Mutating a nanobody against a Bacillaceae WYL domain-containing protein

The target is a WYL domain-containing protein from Bacillaceae, possibly just one domain of it: MNQLLEQYRVARIPIEMIYMANDGSITHRNIMALHINNKTMTAFCYLRQTKRTFLLENILSFRPLKKKYVNEVI

The starting binder is a nanobody (VHH): QVQLVESGGGLVQPGGSLRLSCAASGFTSSDDVEIWVRQAPGKGPEWIAYIDDDTPNLRDDSTKGRFTISRDNAKNTLYLQMTSLKPEDTALYYCARIPWFPYGFEYRGPGTQVTVSS

Modelled complex:
């Protein structure tokens, strides 16, 4: 799990993910991973245009952002 | 536009089994992420299992291999099979459904209570 996220971080591949926040809300997010440790990922959130820190245990699913979605983000 | 309704909860003794159902109605997409979440009294919500692209995913640290998630596409129903239930599994269990597109939508049901007690 962490190795795949690290591969995307190193390759600078944007990711879309499903994330559960502490309040139980579950949201879809487009991000660029910046730093990953054993418990957290710091990433740039394209929608919010800011850096956010996510708990790895609450990342439910993630995949590379498709080419057409990358154009929509940029 | 999407409604989710859980069923199958109740009172069960330790070591018992329950199968929870989450029936979806309204317009849904087959590639939505479908999730079981539980919230025990005094604790924050905890995801326990989800299906993404027909692939089940279980949170092993919480379930220790005792739970199974599945889906019946013809009935548009998500299932959680629970076995070897323990008092610490006592919680409100609800399902959620998250489309990959468009952003910002989350559908969740009102939940079904599971109580594991002697």
């Amino acid at each position: 799990m962490n190795q795949l996220l690290e591969q995307y971080r190193v390759a600078r591949i944007p990711i879309e993910m499903i994330y559960m926040a502490n309040d139980g809300s579950i949201t879809h997010r487009n991000i660029m991973a910046l730093h990953i440790n054993n418990k957290t990922m710091t990433a740039f959130c394209y929608l919010r245009q800011t850096k956010r820190t996510f708990l790895l245990e609450n990342i439910l699913s993630f995949r590379p952002l498709k080419k057409k979605y990358v154009n929509e983000v940029i | 536009q999407v409604q989710l309704v859980e069923s199958g909860g109740g009172l069960v003794q330790p070591g018992g089994s329950l199968r929870l159902s989450c029936a979806a109605s309204g317009f849904t997409s087959s590639d939505d992420v479908e999730i079981w979440v539980r919230q025990a009294p005094g604790k924050g919500p905890e995801w326990i299992a989800y299906i993404d692209d027909d692939t089940p995913n279980l949170r092993d640290d919480s379930t220790k291999g005792r739970f199974t998630i599945s889906r019946d596409n013809a009935k548009n129903t998500l299932y959680l099979q629970m076995t070897s239930l323990k008092p610490e599994d006592t919680a409100l269990y609800y399902c959620a459904r998250i489309p990959w597109f468009p952003y910002g939508f989350e559908y969740r049901g009102p939940g079904t209570q599971v109580t594991v007690s002697s």

The site lies mostly on the target's strands, where hydrophobic Ile18, Met20, Ile26 and Leu60 sit among polar His28, Asn30, Ser61 and Arg63, with Glu57 on a nearby helix. The nanobody covers it with all three CDRs and part of its framework. Numbering is sequential along each chain and follows no antibody scheme.

All structures and binding outcomes here come from computer models, not measurements. Each trial mutates the template, meaning the best design so far, and is compared with it.

1. Phenylalanine in place of Ile35, in CDR1, is predicted to disfavor binding. The isoleucine rests against target Ile26 and Leu60, whereas the variant cannot be placed reliably on the target. Both side chains are hydrophobic, so the ring's size or shape may be the problem.

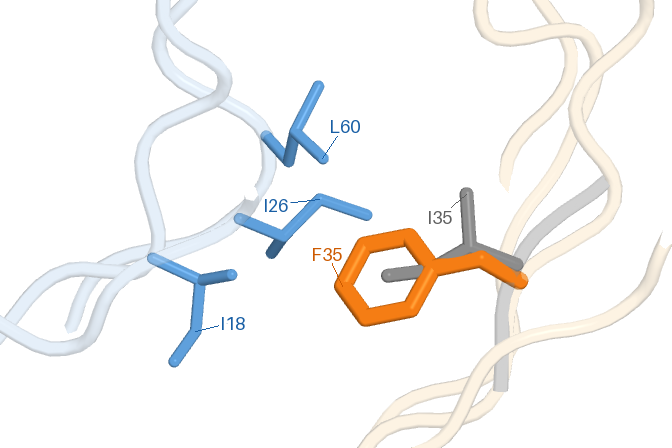
Phenylalanine in place of Ile35 near target Ile18, Ile26 and Leu60, with the old side chain gray, the new one orange and target residues blue. Throughout, dashed lines are the polar contacts of just the one model drawn; the text goes by what most predictions agree on, which may be fewer bonds.

2. According to the prediction, the variant with phenylalanine in place of Glu106, in CDR3, binds worse than the template. The glutamate touches target Ser25 and Ile26 and hydrogen bonds to the Ile26 backbone. No dependable binding mode emerges for the variant, perhaps because a bulky ring fits poorly so near the strand.

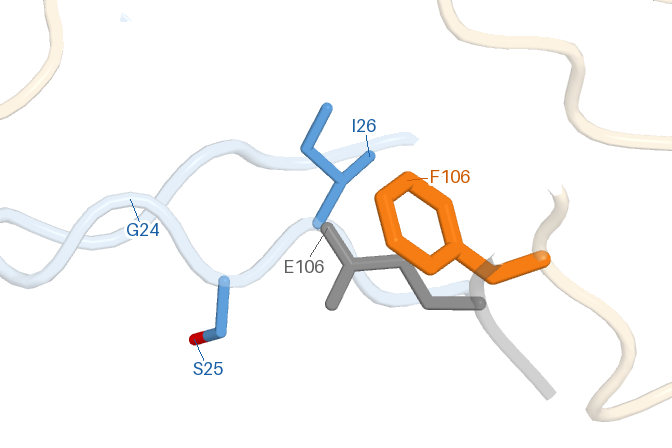
Phenylalanine in place of Glu106, beside target Gly24, Ser25 and Ile26.

3. In this binder, glycine in place of Pro99 greatly boosts predicted binding. This CDR3 position hardly meets the target: proline grazes His28, and glycine grazes Ile18 and His28. The changes occur around it. Binder Asp31 gains a salt bridge to target Arg63, and the backbone of binder Phe101 gains hydrogen bonds to target Glu16 and His28. Meanwhile binder Trp100 loses its backbone bond to His28, and binder Tyr103 stops packing against His28 and Asn30. Removing proline's constraint probably lets the loop settle more favorably. This variant becomes the template.

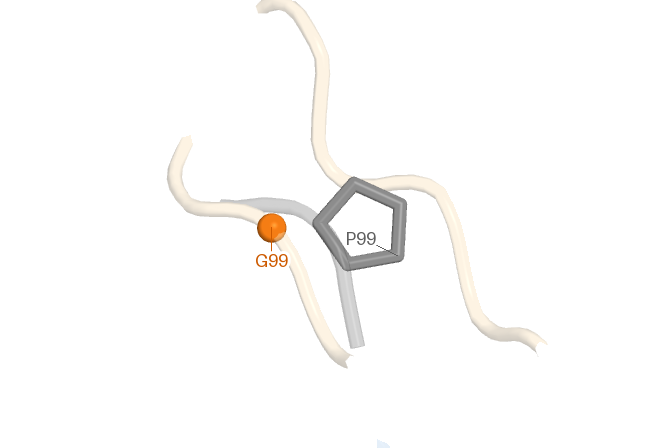
Glycine in place of Pro99, with no target residue near enough to draw.

4. With serine in place of Asp52 in CDR2 and phenylalanine in place of Ile98 in CDR3, computed affinity comes out behind the template's. Serine preserves the hydrogen bond to target Ser61. Phenylalanine keeps contact with target Ile18 and Ile26 but loses His28, as does the backbone of binder Phe101. That points toward position 98, though the pair does not isolate it.

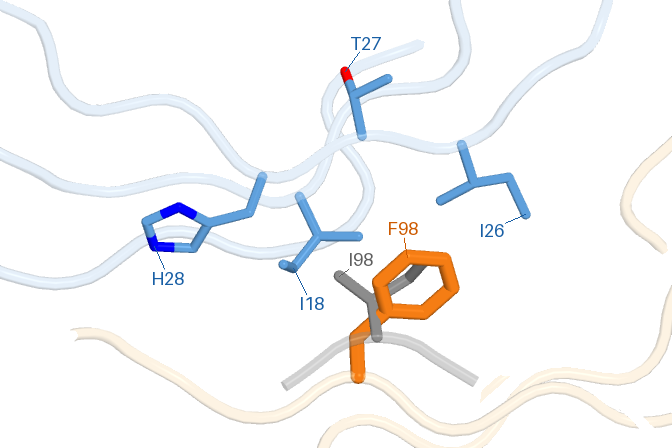
Phenylalanine in place of Ile98, with target Ile18, Ile26, Thr27 and His28.

5. Bearing valine in place of Ile35 and tyrosine in place of Arg59, the nanobody is expected to bind less strongly. It adopts a different pose, in which valine has no consistent target contact and CDR2 position 59 trades its salt bridge with target Glu57 for contact with target Ile13. Either mutation could drive the move.

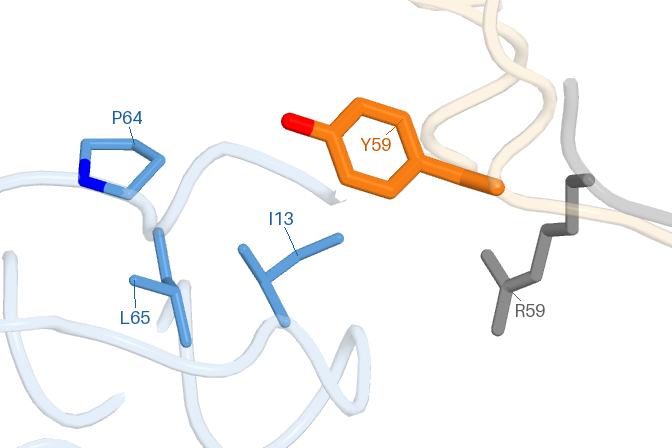
Tyrosine in place of Arg59 near target Ile13, Pro64 and Leu65, with the old binder laid onto the new pose.

6. Owing to tyrosine in place of Arg59 alone, the modelled complex weakens sharply. The variant finds no convincing position on the target. Neutral tyrosine cannot reproduce the salt bridge to target Glu57, suggesting that this charge pair helps orient the nanobody.

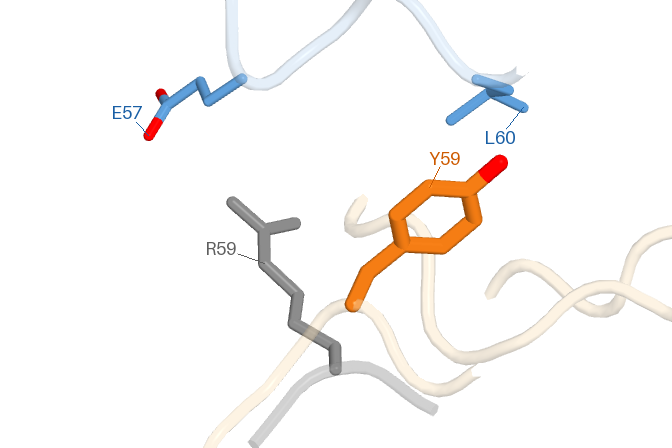
Tyrosine in place of Arg59 near target Glu57 and Leu60, with the variant laid onto the earlier design's pose.

7. Tyrosine in place of Ile35, together with lysine in place of Trp100, strongly disfavors binding in the prediction. In the template, Ile35 touches target Ile26 and Leu60, while the CDR3 tryptophan spans target Glu16 to Ile18 and Ser61 to Arg63. Both hydrophobic contacts are altered at once, and the variant's placement is too uncertain to show which matters more.

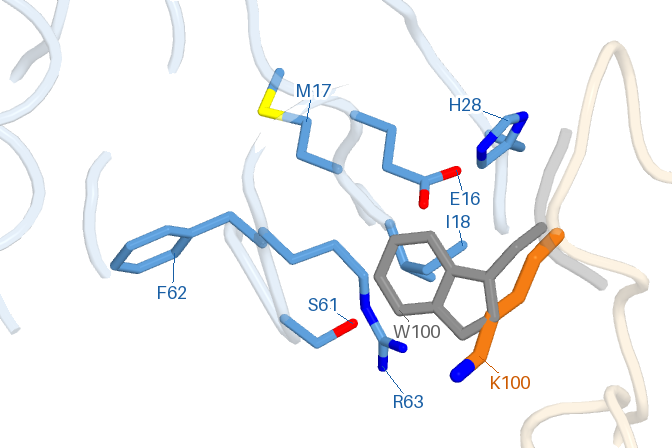
Lysine in place of Trp100, among target Glu16 to Ile18, His28 and Ser61 to Arg63.

8. The variant with only glutamine in place of Trp100 is predicted to bind far worse than the template. No reliable complex emerges. A small, polar amide probably cannot replace the broad indole lying across two target strands.

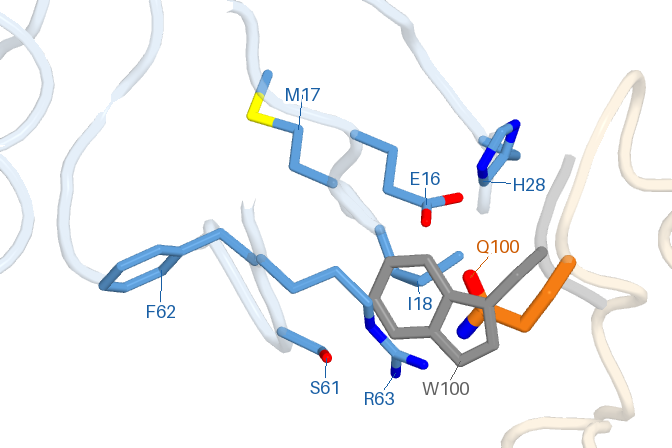
Glutamine in place of Trp100, among target Glu16 to Ile18, His28 and Ser61 to Arg63.

9. Tyrosine in place of Ile35, on its own, reduces predicted binding. Tyrosine retains contact with target Ile26 but loses Leu60, and binder Pro45 and Glu106 lose contact with target Asp23 and Thr27, respectively. As with phenylalanine, an aromatic ring seems a poor fit between these aliphatic side chains.

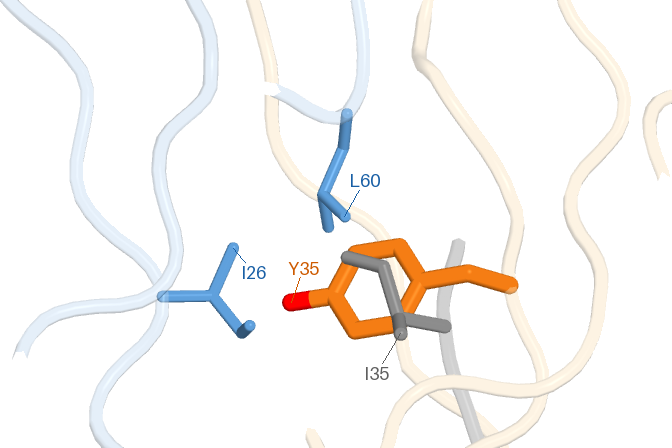
Tyrosine in place of Ile35, with target Ile26 and Leu60.

10. With tyrosine in place of Ile98, computed affinity falls far behind the template's. Isoleucine nestles against target Ile18, Ile26 and His28, while the variant has no well-defined docking position. The space may be too tight for a phenol ring.

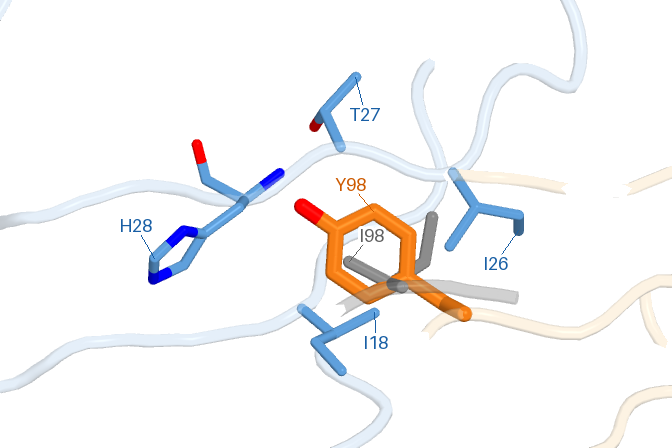
Tyrosine in place of Ile98, with target Ile18, Ile26, Thr27 and His28.

11. Bearing aspartate in place of Ser30 and lysine in place of Phe101, the nanobody is expected to bind more strongly. Position 30, in CDR1, makes no lasting contact before or after. In CDR3, lysine only brushes target His28, giving up the backbone hydrogen bonds that Phe101 makes and its packing against target Tyr69, Glu72 and Val73. The salt bridge from binder Asp31 also drops out. In exchange, the backbones of binder Trp100 and Tyr103 hydrogen bond to target His28, and Tyr103 bonds to target Asn30. These gains may outweigh the losses, but neither mutation can be credited alone. Both enter the template.

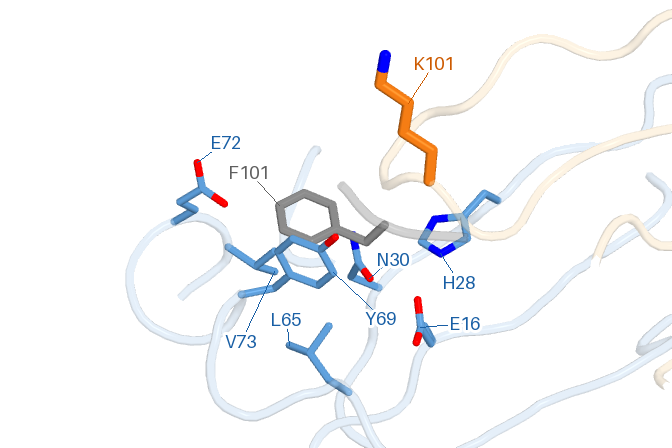
Lysine in place of Phe101, with target residues including His28, Tyr69, Glu72 and Val73.

12. Owing to alanine in place of Glu106, the modelled complex strengthens. Glutamate's hydrogen bond to the target Ile26 backbone gives way to one between the two backbones. Binder Gly104 pairs similarly with target His28, and binder Phe105 settles against target Thr27, although binder Trp100 and Arg108 lose hydrogen bonds. A small side chain plausibly lets CDR3 lie along the target strand, which also fits phenylalanine's poorer showing here. Alanine is carried forward.

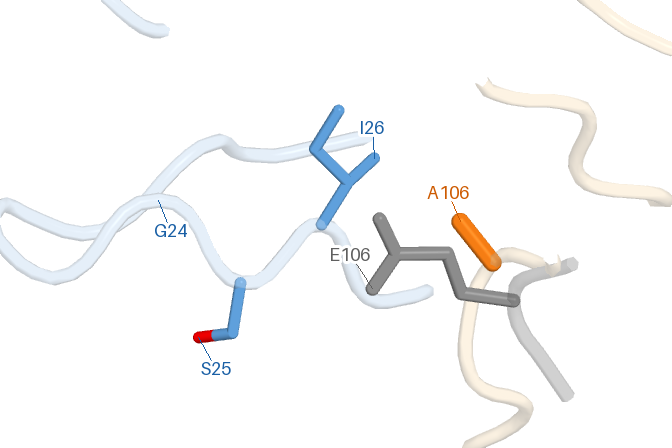
Alanine in place of Glu106, beside target Gly24, Ser25 and Ile26.

13. Asparagine in place of Trp100, with histidine in place of Lys101, heavily disfavors predicted binding. Tryptophan's extensive packing is replaced by a hydrogen bond to target Arg63. Histidine's backbone bonds to target His28, which lysine only skims, while binder Tyr103 loses its bond to target Asn30. Given trial 8, losing the indole is the likelier cause.

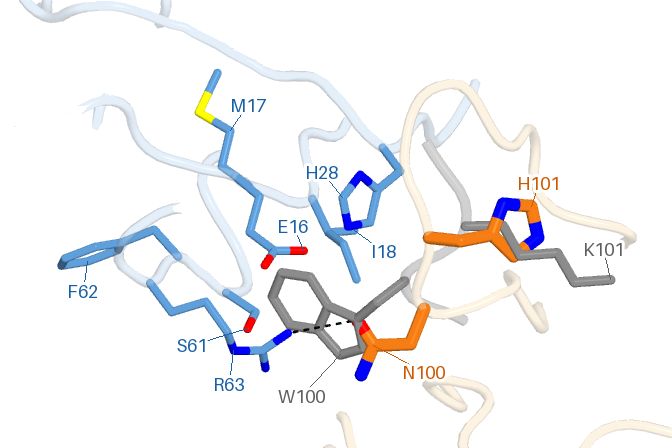
Asparagine in place of Trp100 and histidine in place of Lys101, with target residues including Ile18, His28 and Arg63.

14. According to the prediction, the variant with leucine in place of Ile98 binds far worse than the template. Leucine touches the same target residues, Ile18, Ile26, Thr27 and His28, but binder Tyr103 loses its hold on target Asn30. The different branching may shift the loop, though the contacts do not explain so large a drop.

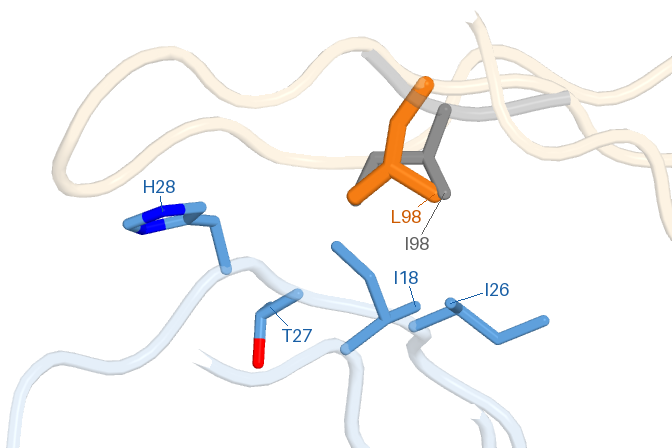
Leucine in place of Ile98, with target Ile18, Ile26, Thr27 and His28.

15. In this binder, glycine in place of Tyr103 leaves predicted binding about the same. The CDR3 tyrosine bonds to target His28 and Asn30 and leans on Leu47, whereas glycine scarcely reaches His28 and Leu47. New contacts from binder Lys101 and Pro102 to target His28 may compensate. The template keeps tyrosine, but its bond to Asn30 looks dispensable.

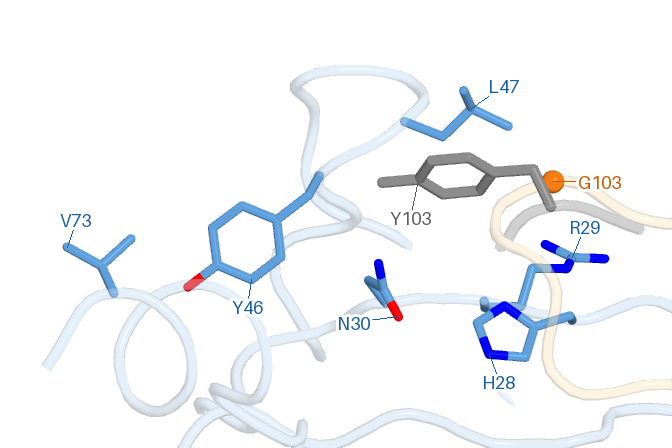
Glycine in place of Tyr103, with target residues including His28, Asn30 and Leu47.

16. With methionine in place of Ile35, computed affinity trails the template's. Methionine still touches target Ile26 and Leu60, and only the bond from binder Tyr103 to target Asn30 is lost. That explains little, but a flexible chain may fill this spot less snugly than isoleucine.

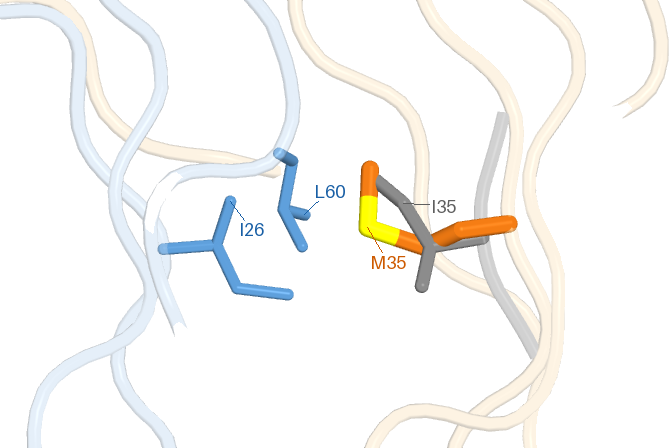
Methionine in place of Ile35, with target Ile26 and Leu60.

17. Bearing glutamate in place of Ile98 and serine in place of Gly104, the nanobody is expected to bind less strongly. Glutamate keeps isoleucine's neighbors and adds a hydrogen bond to the target His28 backbone. Serine loses glycine's backbone pairing with that residue, and binder Tyr103 loses its bonds to target His28 and Asn30. A charge beside hydrophobic residues, disrupted pairing or both could be responsible.

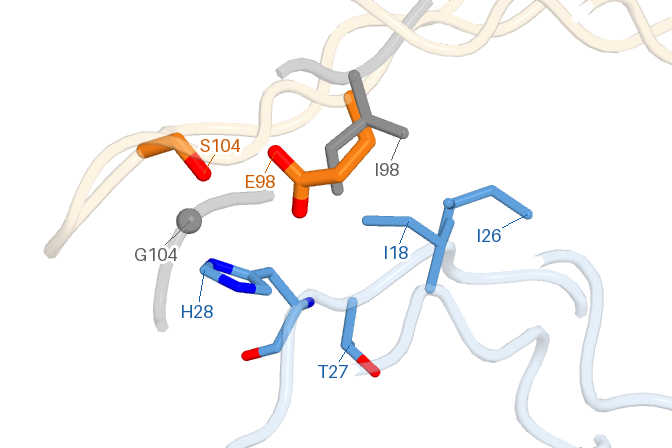
Glutamate in place of Ile98 and serine in place of Gly104, with target Ile18, Ile26, Thr27 and His28.

18. With tryptophan in place of Ile98 and glycine in place of Tyr103, the modelled complex weakens greatly. The template's contacts run from target Ile18 and Ile26 across to Asn30 and Leu47, but the variant yields no trustworthy arrangement. Since the glycine alone is roughly neutral, tryptophan is the probable cause, presumably through crowding.

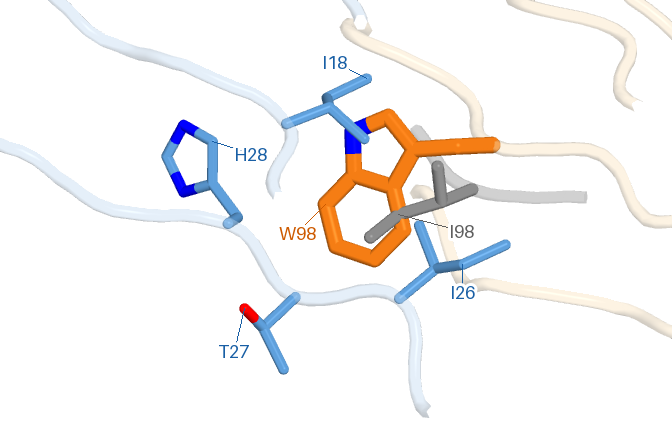
Tryptophan in place of Ile98, with target Ile18, Ile26, Thr27 and His28.

The best design is the template from trial 12, carrying Asp30, Gly99, Lys101 and Ala106. It is predicted to bind far better than the start, and its interface is confidently modelled, with the salt bridge from binder Asp31 to target Arg63 present again.

Final sequence: QVQLVESGGGLVQPGGSLRLSCAASGFTSDDDVEIWVRQAPGKGPEWIAYIDDDTPNLRDDSTKGRFTISRDNAKNTLYLQMTSLKPEDTALYYCARIGWKPYGFAYRGPGTQVTVSS

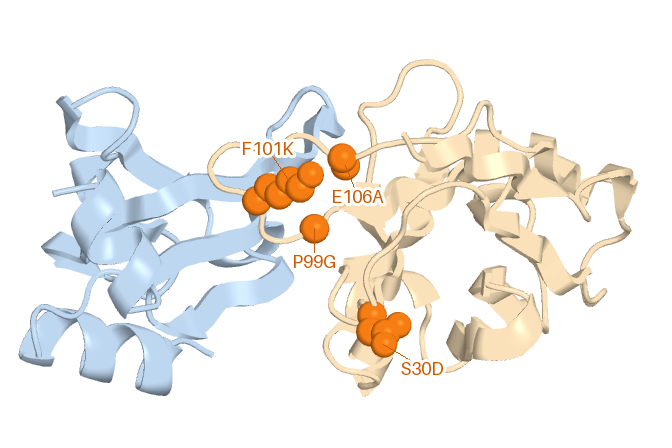
The final complex, with the target pale blue, the binder pale orange and side chains that differ from the start as orange spheres.

For this target, the predictions favor a closely fitted hydrophobic center. Binder Trp100 supplies a broad ring across the strands bearing target Ile18 and Arg63. Isoleucine is preferred at binder position 35, against target Ile26 and Leu60, and at position 98, against target Ile18, Ile26 and His28. Binder Arg59 provides a positive partner for target Glu57. In CDR3, glycine at 99 and alanine at 106 are favored, apparently helping the loop meet the target's Ile26 to His28 strand, while positions 101 and 103 can do without aromatic rings. The predictions argue against aromatics at binder positions 35, 59, 98 and 106, against polar replacements for Trp100, and even against conservative mutations such as methionine at 35 or leucine at 98.